# An antibody against a C40 family peptidase, one mutation at a time

Our target is a C40 family peptidase from the Bacillaceae, or possibly one domain of it.

Target sequence: MKVSNTAVSSQTPATNSSKLDALIAEAKKYIGVPYKWGGSTPAAFDCSGYLNYVYNNVGISIPRTVSTIWDATKPVSTPKVGDIVFFNTSSGPSHAGIYLGDNQFIHSGSSTGVTISDMSLSYWKTRYLGVRTAL

Our binder is an antibody Fv, with each chain numbered sequentially.

Starting design: VH: QVQLKQSGPGLVQPSQSLSITCTVSGFSLTSYAVHWVRQSPGKGLEWLGVIATRGKAFYNTPFTSRLSINKDNSKSQVFFKMNSLQSNDTAIYYCAREDDTKDTTIAYWGQGTLVTVSA VL: DILLTQSPVILSVSPGERVSFSCRASQSISNYLHWYQQRTNGSPRLLIKYATTLQSGIPSRFSGSGSGTDFTLSINSVESEDIADYYCQQDYSLPFTFGAGTKLELK

Predicted structure:
Amino acid sequence: MKVSNTAVSSQTPATNSSKLDALIAEAKKYIGVPYKWGGSTPAAFDCSGYLNYVYNNVGISIPRTVSTIWDATKPVSTPKVGDIVFFNTSSGPSHAGIYLGDNQFIHSGSSTGVTISDMSLSYWKTRYLGVRTAL
Amino acid sequence: QVQLKQSGPGLVQPSQSLSITCTVSGFSLTSYAVHWVRQSPGKGLEWLGVIATRGKAFYNTPFTSRLSINKDNSKSQVFFKMNSLQSNDTAIYYCAREDDTKDTTIAYWGQGTLVTVSA
Amino acid sequence: DILLTQSPVILSVSPGERVSFSCRASQSISNYLHWYQQRTNGSPRLLIKYATTLQSGIPSRFSGSGSGTDFTLSINSVESEDIADYYCQQDYSLPFTFGAGTKLELK
């Protein structure tokens, strides 16, 4: 069965802005949720489980682990709000969060749970690997 | 027992290079970053840089063009090299390890290496 | 770069007195402020980390307080072995920076 559409083309910039606003709003809903290794629900999150859950809830599918999210995203040179920032906390891409602007990112940290952190903090800066986009 | 032992004191002529080897024991360079700090009469304690566990170095801005920090994990050695020394580079140079893998607090210091740049 | 201003330059006290060392940061550094002691011919020795946490092996007469921009190191009863220079240091952001130090001497 062939599917044939006489095209109706319409793309609006507001659709991307609306999805970005939804992503950031979704990410912030879970501030304070505790960290748990393997956690992938609002009961508790690990770092990639948090990202997976948040992105999926706004219609963006990303893989479950930090390394597979890294492989599935495209590098960018300058972070924009909604991009994923990556860190080497053990071996290779091992921690990640969503960039919020002004050197801030939101993530599920092993000692903090879901929180906003500063990329200019020396701990994060010396572990920073880069920024990639899933959008 | 954590130890950082530095190669001995040096007399350096102006415009020459300084090399210091920091030999560590009681921990792995794959697990802890190592910092370099110098102390001079004119500028006091001055952070020079750090080599992170993965081997990437970060330098204080004034030193980026002439300072190189490298390491050999299998030999437990960190190598400090600074070029184009002048008299105001006369100082005690320290290597130092972070206290914990989860913070950047500097806790374990080498004995220091006195470096004198002759006039 | 984050400037740390220590005051006073010299503290002269009698044994047994309480002393306080001041460190002021040029911007908020939260609690990312650490205190070091350096005796003559010695390497720096970590006393207090994160403004208030006493390092293992440091006598309980040492304490730290403050957050944001204003920090204090205190010795509640000075002993002769406390004669040294005292430095604050921040690791909030690179580059790490140190204060110019406060010299503690006995009268």
């Amino acid at each position: 069965m062939k599917v044939s559409n006489t095209a109706v083309s319409s793309q609006t910039p507001a659709t991307n802005s609306s999805k970005l606003d939804a992503l950031i709003a979704e990410a912030k809903k879970y501030i304070g949720v505790p960290y748990k290794w393997g956690g992938s629900t609002p009961a508790a999150f690990d770092c990639s489980g948090y990202l997976n859950y948040v992105y999926n809830n706004v219609g963006i599918s990303i893989p479950r682990t930090v390394s597979t999210i890294w492989d599935a995203t495209k590098p960018v040179s300058t972070p924009k709000v909604g991009d994923i920032v990556f860190f080497n906390t053990s071996s290779g891409p091992s921690h990640a969060g969503i960039y919020l602007g002004d050197n801030q990112f939101i993530h599920s940290g092993s000692s903090t749970g879901v929180t906003i952190s500063d990329m200019s903090l020396s701990y994060w800066k010396t572990r920073y690997l880069g920024v990639r986009t899933a959008l | 027992q954590v130890q950082l032992k530095q190669s001995g004191p040096g007399l350096v002529q102006p415009s020459q290079s300084l090399s210091i080897t920091c030999t560590v024991s009681g921990f792995s360079l794959t697990s802890y970053a190592v910092h370099w700090v110098r102390q001079s009469p004119g500028k006091g304690l001055e952070w020079l840089g750090v080599i992170a566990t993965r081997g990437k170095a970060f330098y204080n801005t004034p030193f980026t063009s002439r300072l190189s920090i490298n390491k050999d994990n299998s030999k437990s050695q960190v190598f400090f090299k600074m070029n184009s020394l002048q008299s105001n580079d006369t100082a005690i140079y320290y290597c130092a390890r972070e206290d914990d893998t989860k913070d950047t607090t500097i806790a374990y210091w080498g004995q220091g290496t006195l470096v004198t740049v002759s006039a | 770069d984050i400037l740390l201003t220590q005051s006073p330059v010299i503290l002269s006290v009698s044994p047994g007195e309480r002393v306080s060392f001041s460190c002021r940061a040029s911007q908020s550094i939260s609690n990312y402020l650490h205190w070091y002691q350096q005796r003559t011919n010695g390497s720096p020795r970590l006393l207090i980390k994160y403004a208030t946490t006493l390092q293992s092996g440091i006598p309980s007469r040492f304490s730290g307080s403050g957050s944001g921009t204003d920090f204090t190191l205190s010795i509640n009863s000075v002993e002769s072995e406390d004669i040294a220079d005292y430095y604050c240091q921040q690791d909030y952001s690179l580059p790490f920076t140190f204060g110019a130090g406060t010299k503690l001497e006995l009268k």

The site centres on a short helical stretch of the target, from Ser122 to Arg127, and the loops nearby. At the start, light-chain Tyr32 and Tyr92 rest against target Leu121, while light-chain Asp91, Tyr92, Leu94 and Phe96 gather around target Ser122. Heavy-chain Thr104 meets target Ser122 and Tyr123, heavy-chain Phe58 covers target Thr126, and heavy-chain Arg54 reaches target Asn88.

All the structures and binding effects here are computed, not measured, and may be mistaken. Each mutant is made from the current lead, our best design so far, and compared with it.

## Light-chain Phe96Leu

Against the target, the Phe96Leu mutant is predicted to perform far worse than the current lead. This CDR-L3 phenylalanine lies against target Ser122, and with leucine the antibody has no reliable placement. Leucine is still hydrophobic, so the ring's size and flat face probably matter.

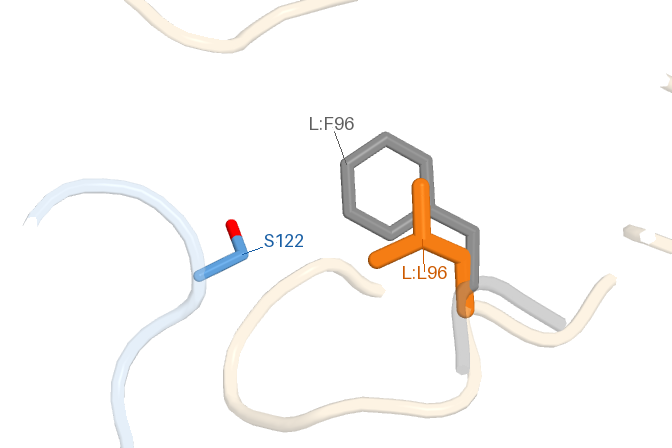
Light-chain Phe96Leu beside target Ser122, with the old side chain gray, the new one orange and the target's residues blue. Throughout, dashed lines are the polar contacts of just the one model drawn; the text follows the consensus of the predictions, so the two can differ.

## Heavy-chain Thr104Tyr

In the modelling, Thr104Tyr appears to compromise binding severely. This CDR-H3 threonine hydrogen-bonds to target Ser122 and nestles against target Tyr123. Tyrosine keeps a hydroxyl, but at the end of a large ring that may not fit, and no dependable complex emerges.

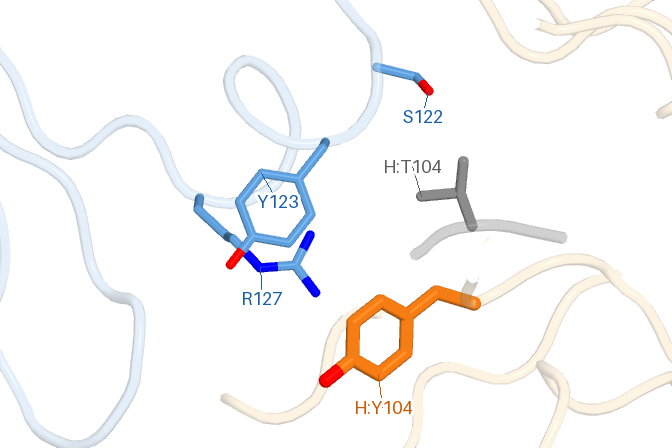
Heavy-chain Thr104Tyr, laid onto the earlier pose, with target Ser122, Tyr123 and Arg127.

## Heavy-chain Thr104Lys

Put Thr104Lys against the current lead, and the predicted advantage goes heavily to the lead. Threonine's contacts with target Ser122 and Tyr123 again give way to an uncertain pose. Two very different long side chains fare alike, which suggests a space suited to something compact.

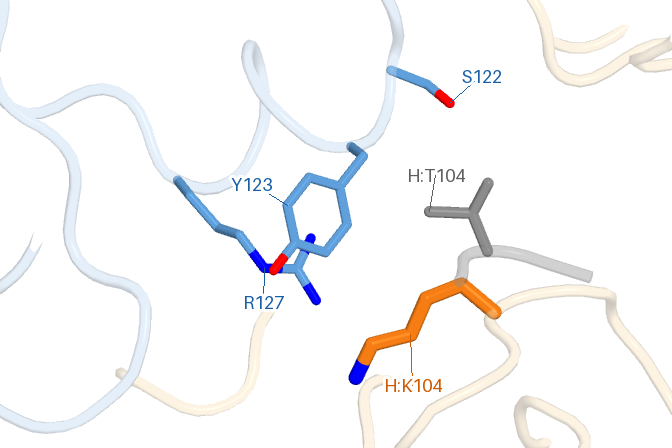
Heavy-chain Thr104Lys, superposed on the earlier pose, with target Ser122, Tyr123 and Arg127.

## Light-chain Asp91Leu

Judged against the current lead, Asp91Leu confers greatly diminished predicted binding. This CDR-L3 aspartate hydrogen-bonds to target Ser122 through its backbone, which leucine shares, yet the mutant finds no settled position. Perhaps the acidic side chain helps hold the loop in shape.

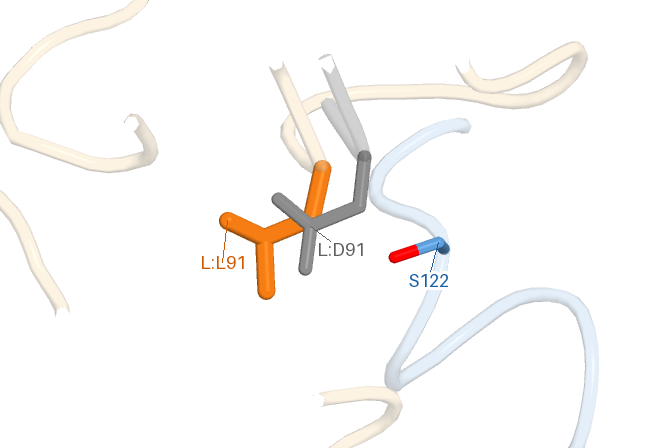
Light-chain Asp91Leu near target Ser122.

## Heavy-chain Lys102Arg

The Lys102Arg mutant is expected to perform much worse than the current lead. This CDR-H3 lysine only grazes target Ser110 and Tyr123, and arginine preserves its charge. Even so, the docking becomes unreliable, which such light contacts do not explain.

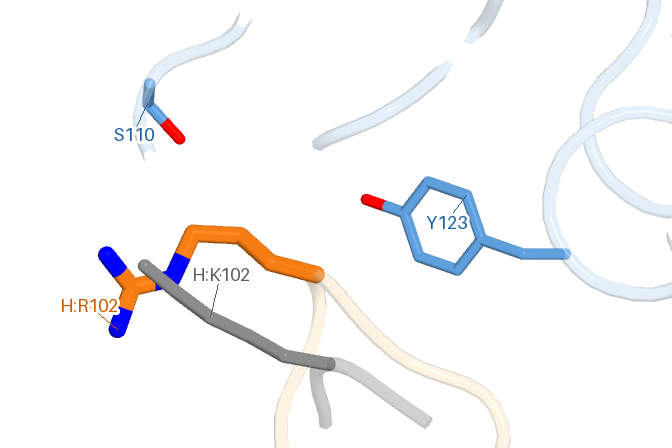
Heavy-chain Lys102Arg with target Ser110 and Tyr123.

## Heavy-chain Phe58Met

By the calculations, Phe58Met appears to weaken binding sharply. The phenylalanine, in CDR-H2, lies over target Thr126, while the methionine mutant cannot be placed with confidence. A flexible chain may be a poor substitute for a rigid ring against this helix.

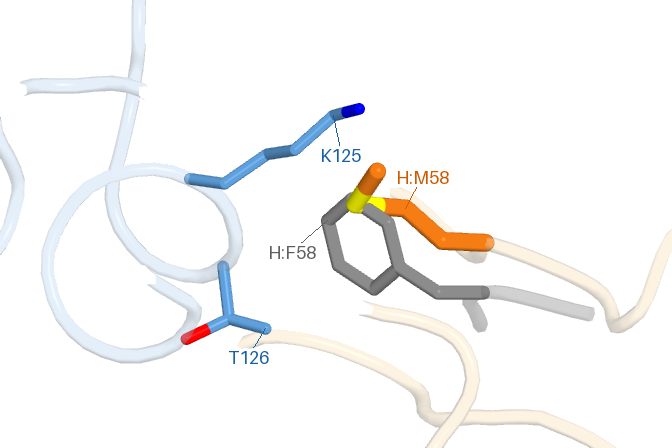
Heavy-chain Phe58Met with target Lys125 and Thr126.

## Heavy-chain Glu98Tyr

Between Glu98Tyr and the current lead, predicted binding strongly favors the lead. This CDR-H3 glutamate just brushes target Arg127, and with tyrosine there is no trustworthy pose. We may be losing an attraction between opposite charges, adding too much bulk, or both.

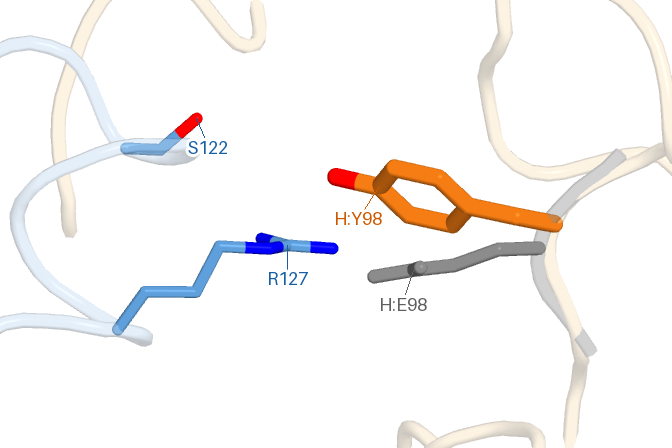
Heavy-chain Glu98Tyr, laid onto the earlier pose, with target Ser122 and Arg127.

## Light-chain Leu94Gln

Relative to the current lead, Leu94Gln gives far poorer modelled binding. This CDR-L3 leucine presses against target Ser122, and glutamine leaves the binding mode unresolved. Serine is polar, but its neighbour here seems to need leucine's branched, nonpolar shape.

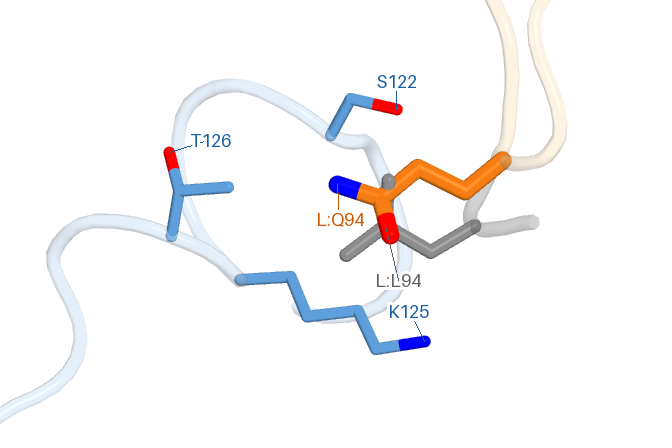
Light-chain Leu94Gln with target Ser122, Lys125 and Thr126.

## Heavy-chain Asp100Ser

Against the target, the Asp100Ser mutant is predicted to perform better than the current lead. Neither residue makes a lasting target contact from this CDR-H3 position, so the contacts offer no explanation. Removing a charge might influence the loop's conformation. We carry the serine forward.

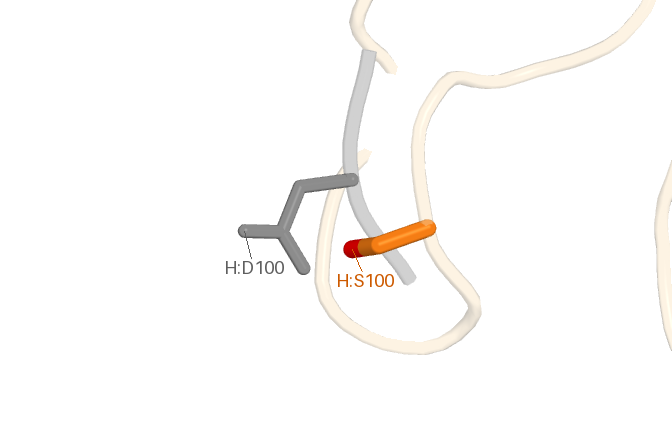
Heavy-chain Asp100Ser, with no target residue close enough to be drawn.

## Heavy-chain Thr101Tyr

In the modelling, Thr101Tyr appears to damage binding badly. This CDR-H3 threonine hydrogen-bonds to target Arg127 through its backbone, and the tyrosine mutant yields no credible arrangement. Replacing a small, branched residue with a ring may move that backbone out of position.

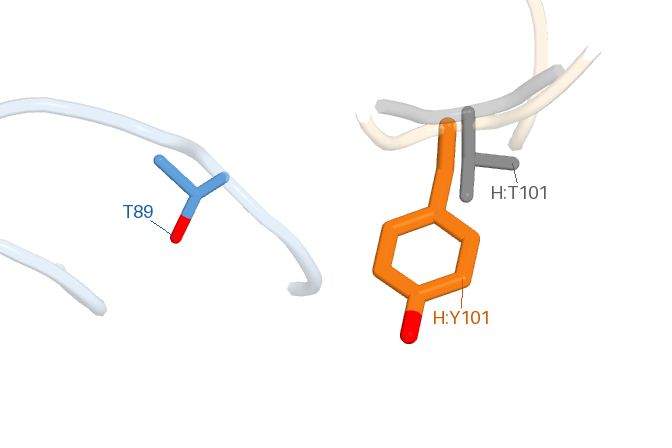
Heavy-chain Thr101Tyr near target Thr89.

## Light-chain Ser93Asn

Compare Ser93Asn with the current lead, and the predicted advantage goes to the mutant. The CDR-L3 serine only skims target Ser120 and Ser122. Asparagine reaches farther, hydrogen-bonding to the backbone of target Ser120, while its own backbone bonds to target Ser122.

The neighbours adjust too. Light-chain Tyr92 and Leu94 each gain a backbone hydrogen bond to target Ser122, while heavy-chain Thr104 gives up its bond to that serine and lies against target Tyr123. The benefit plausibly comes from the whole loop seating more closely. This mutant becomes the current lead.

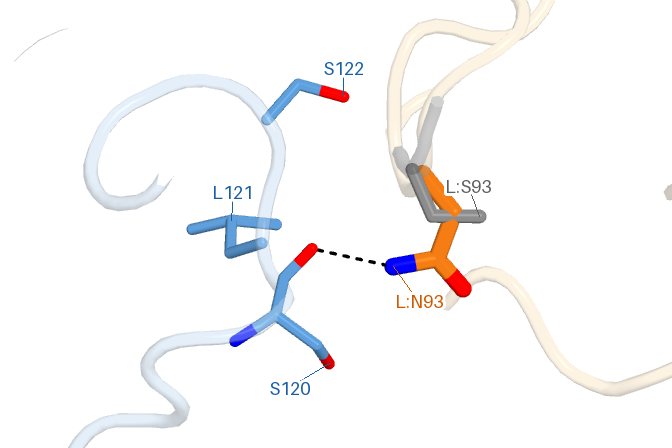
Light-chain Ser93Asn with target Ser120, Leu121 and Ser122.

## Heavy-chain Lys102Trp

Judged against the current lead, Lys102Trp confers much weaker predicted binding. Lysine's glancing contacts with target Ser110 and Tyr123 give way to an undetermined pose. Arginine keeps the charge and tryptophan removes it, but both are bulkier, so lysine's slenderness may be what counts.

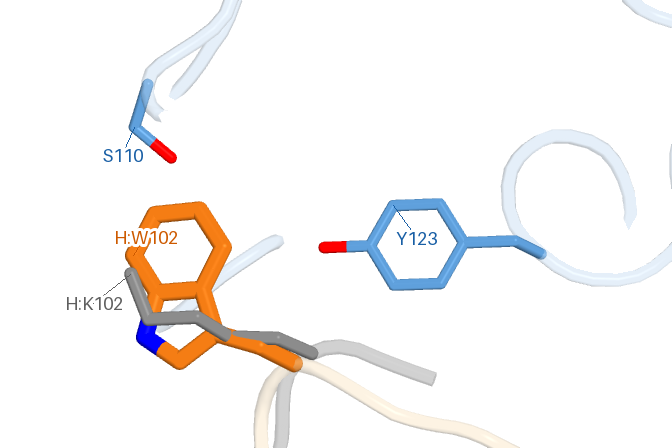
Heavy-chain Lys102Trp, superposed on the earlier pose, with target Ser110 and Tyr123.

## Light-chain Leu94Tyr

The Leu94Tyr mutant is computed to perform far worse than the current lead. Leucine now both touches target Ser122 and bonds to it through the backbone, whereas tyrosine gives no convincing complex. Together with glutamine, this suggests little tolerance for added polarity or bulk.

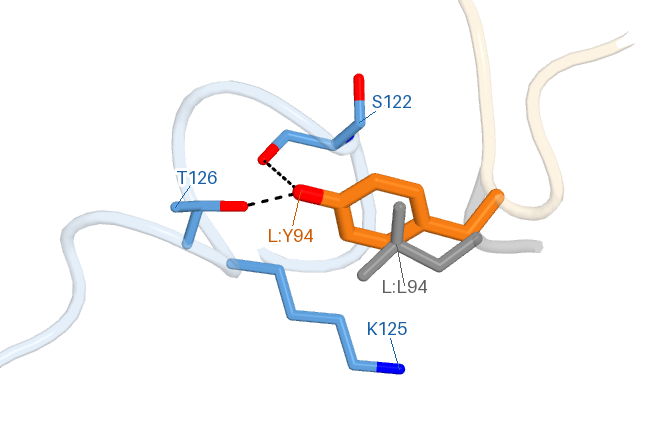
Light-chain Leu94Tyr with target Ser122, Lys125 and Thr126.

## Heavy-chain Phe58Leu

By the calculations, Phe58Leu appears to cut binding drastically. In the current lead, phenylalanine covers target Lys125 and Thr126. Leucine touches both, but the pose shifts: heavy-chain Arg54 loses its hydrogen bond to the backbone of target Tyr128, and heavy-chain Thr104 no longer rests on target Tyr123. The ring seems to help position the heavy chain.

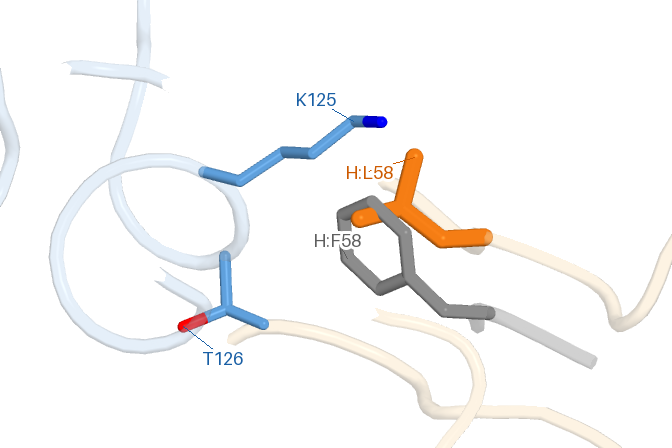
Heavy-chain Phe58Leu with target Lys125 and Thr126.

## Heavy-chain Phe58Trp

Weigh Phe58Trp against the current lead, and predicted binding favors the lead. Tryptophan also covers target Lys125 and Thr126, but heavy-chain Arg54 trades its bond to the backbone of target Tyr128 for contact with target Asn88. The loss is milder than with methionine or leucine, suggesting that an aromatic ring helps but this one is oversized.

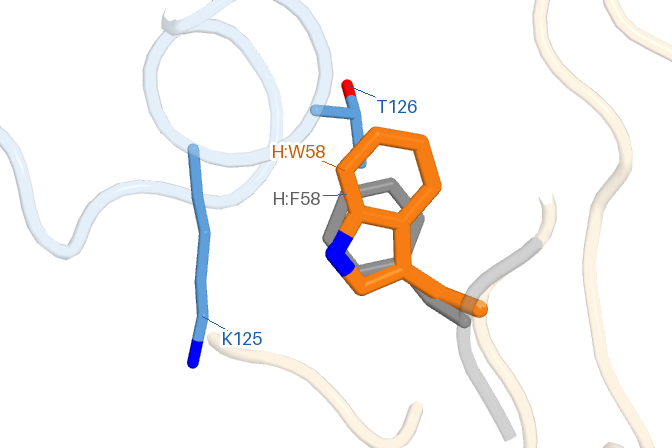
Heavy-chain Phe58Trp with target Lys125 and Thr126.

## Heavy-chain Phe58Ser

Relative to the current lead, Phe58Ser gives greatly reduced modelled binding. Serine offers little surface to replace the ring over target Lys125 and Thr126, and the antibody's placement becomes doubtful. That too fits a need for a flat group of phenylalanine's size.

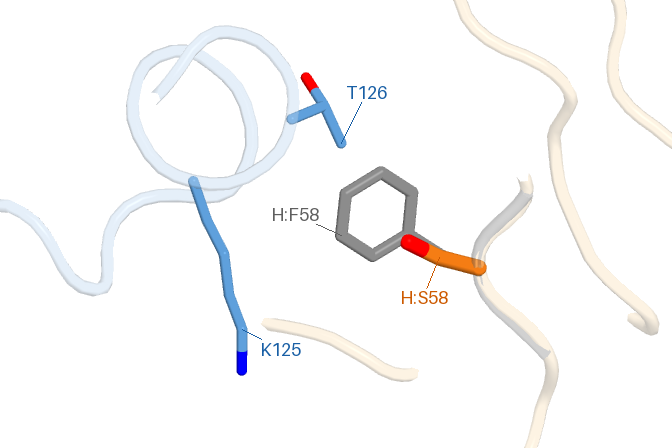
Heavy-chain Phe58Ser, laid onto the earlier pose, with target Lys125 and Thr126.

## Light-chain Tyr92Arg

Against the target, the Tyr92Arg mutant is predicted to perform better than the current lead. This CDR-L3 tyrosine leans on target Leu121, and its backbone makes two hydrogen bonds with target Ser122. Arginine keeps all of that, then adds a salt bridge to target Asp118 and a hydrogen bond to target Ser120.

Meanwhile, heavy-chain Thr104 gains packing against target Ser122, and light-chain Asn93 loses its bond to target Ser120. Arginine probably suits this spot because its hydrocarbon stem can cover the leucine while its charged tip reaches the aspartate. We keep it.

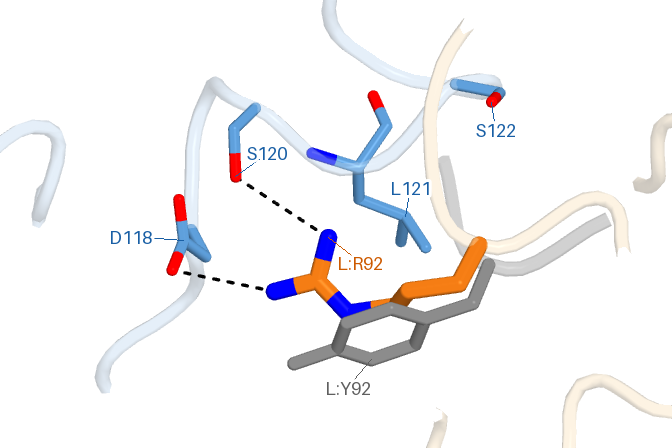
Light-chain Tyr92Arg with target Asp118, Ser120, Leu121 and Ser122.

## Heavy-chain Asp100Ser + light-chain Ser93Asn + light-chain Tyr92Arg

Our best design combines these three mutations. Its predicted binding is far better than the starting design's, and its interface is modelled with confidence.

Final design: VH: QVQLKQSGPGLVQPSQSLSITCTVSGFSLTSYAVHWVRQSPGKGLEWLGVIATRGKAFYNTPFTSRLSINKDNSKSQVFFKMNSLQSNDTAIYYCAREDSTKDTTIAYWGQGTLVTVSA VL: DILLTQSPVILSVSPGERVSFSCRASQSISNYLHWYQQRTNGSPRLLIKYATTLQSGIPSRFSGSGSGTDFTLSINSVESEDIADYYCQQDRNLPFTFGAGTKLELK

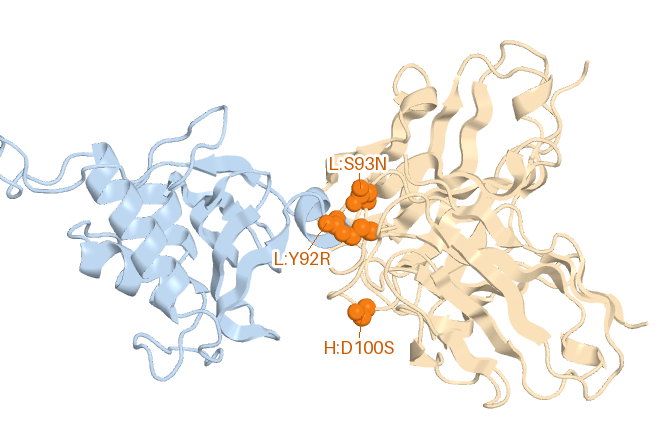
The final complex, with the target pale blue, the binder pale orange and the side chains that differ from the start as orange spheres.

So what does this target want? The predictions favor a close fit around its Ser122, with backbone hydrogen bonds from light-chain residues 91 to 94. In that loop they favor aspartate at 91, asparagine at 93, leucine at 94 and phenylalanine at 96. Light-chain 92 suits arginine, which pairs with target Asp118 and shares target Leu121 with light-chain Tyr32.

On the heavy chain, they favor phenylalanine at 58 over target Thr126, with Arg54 meeting target Tyr128 and Leu129. Compact threonines suit heavy-chain 101, by target Arg127, and 104, against target Ser122 and Tyr123. Serine is preferred to aspartate at heavy-chain 100, despite making no steady contact.

They argue against extra bulk in CDR-H3, even at the lightly touching Glu98 and Lys102, and against exchanging either contact phenylalanine for just any hydrophobic residue. The modelled gains at the interface come from polar side chains that reach new partners while leaving the core packing in place.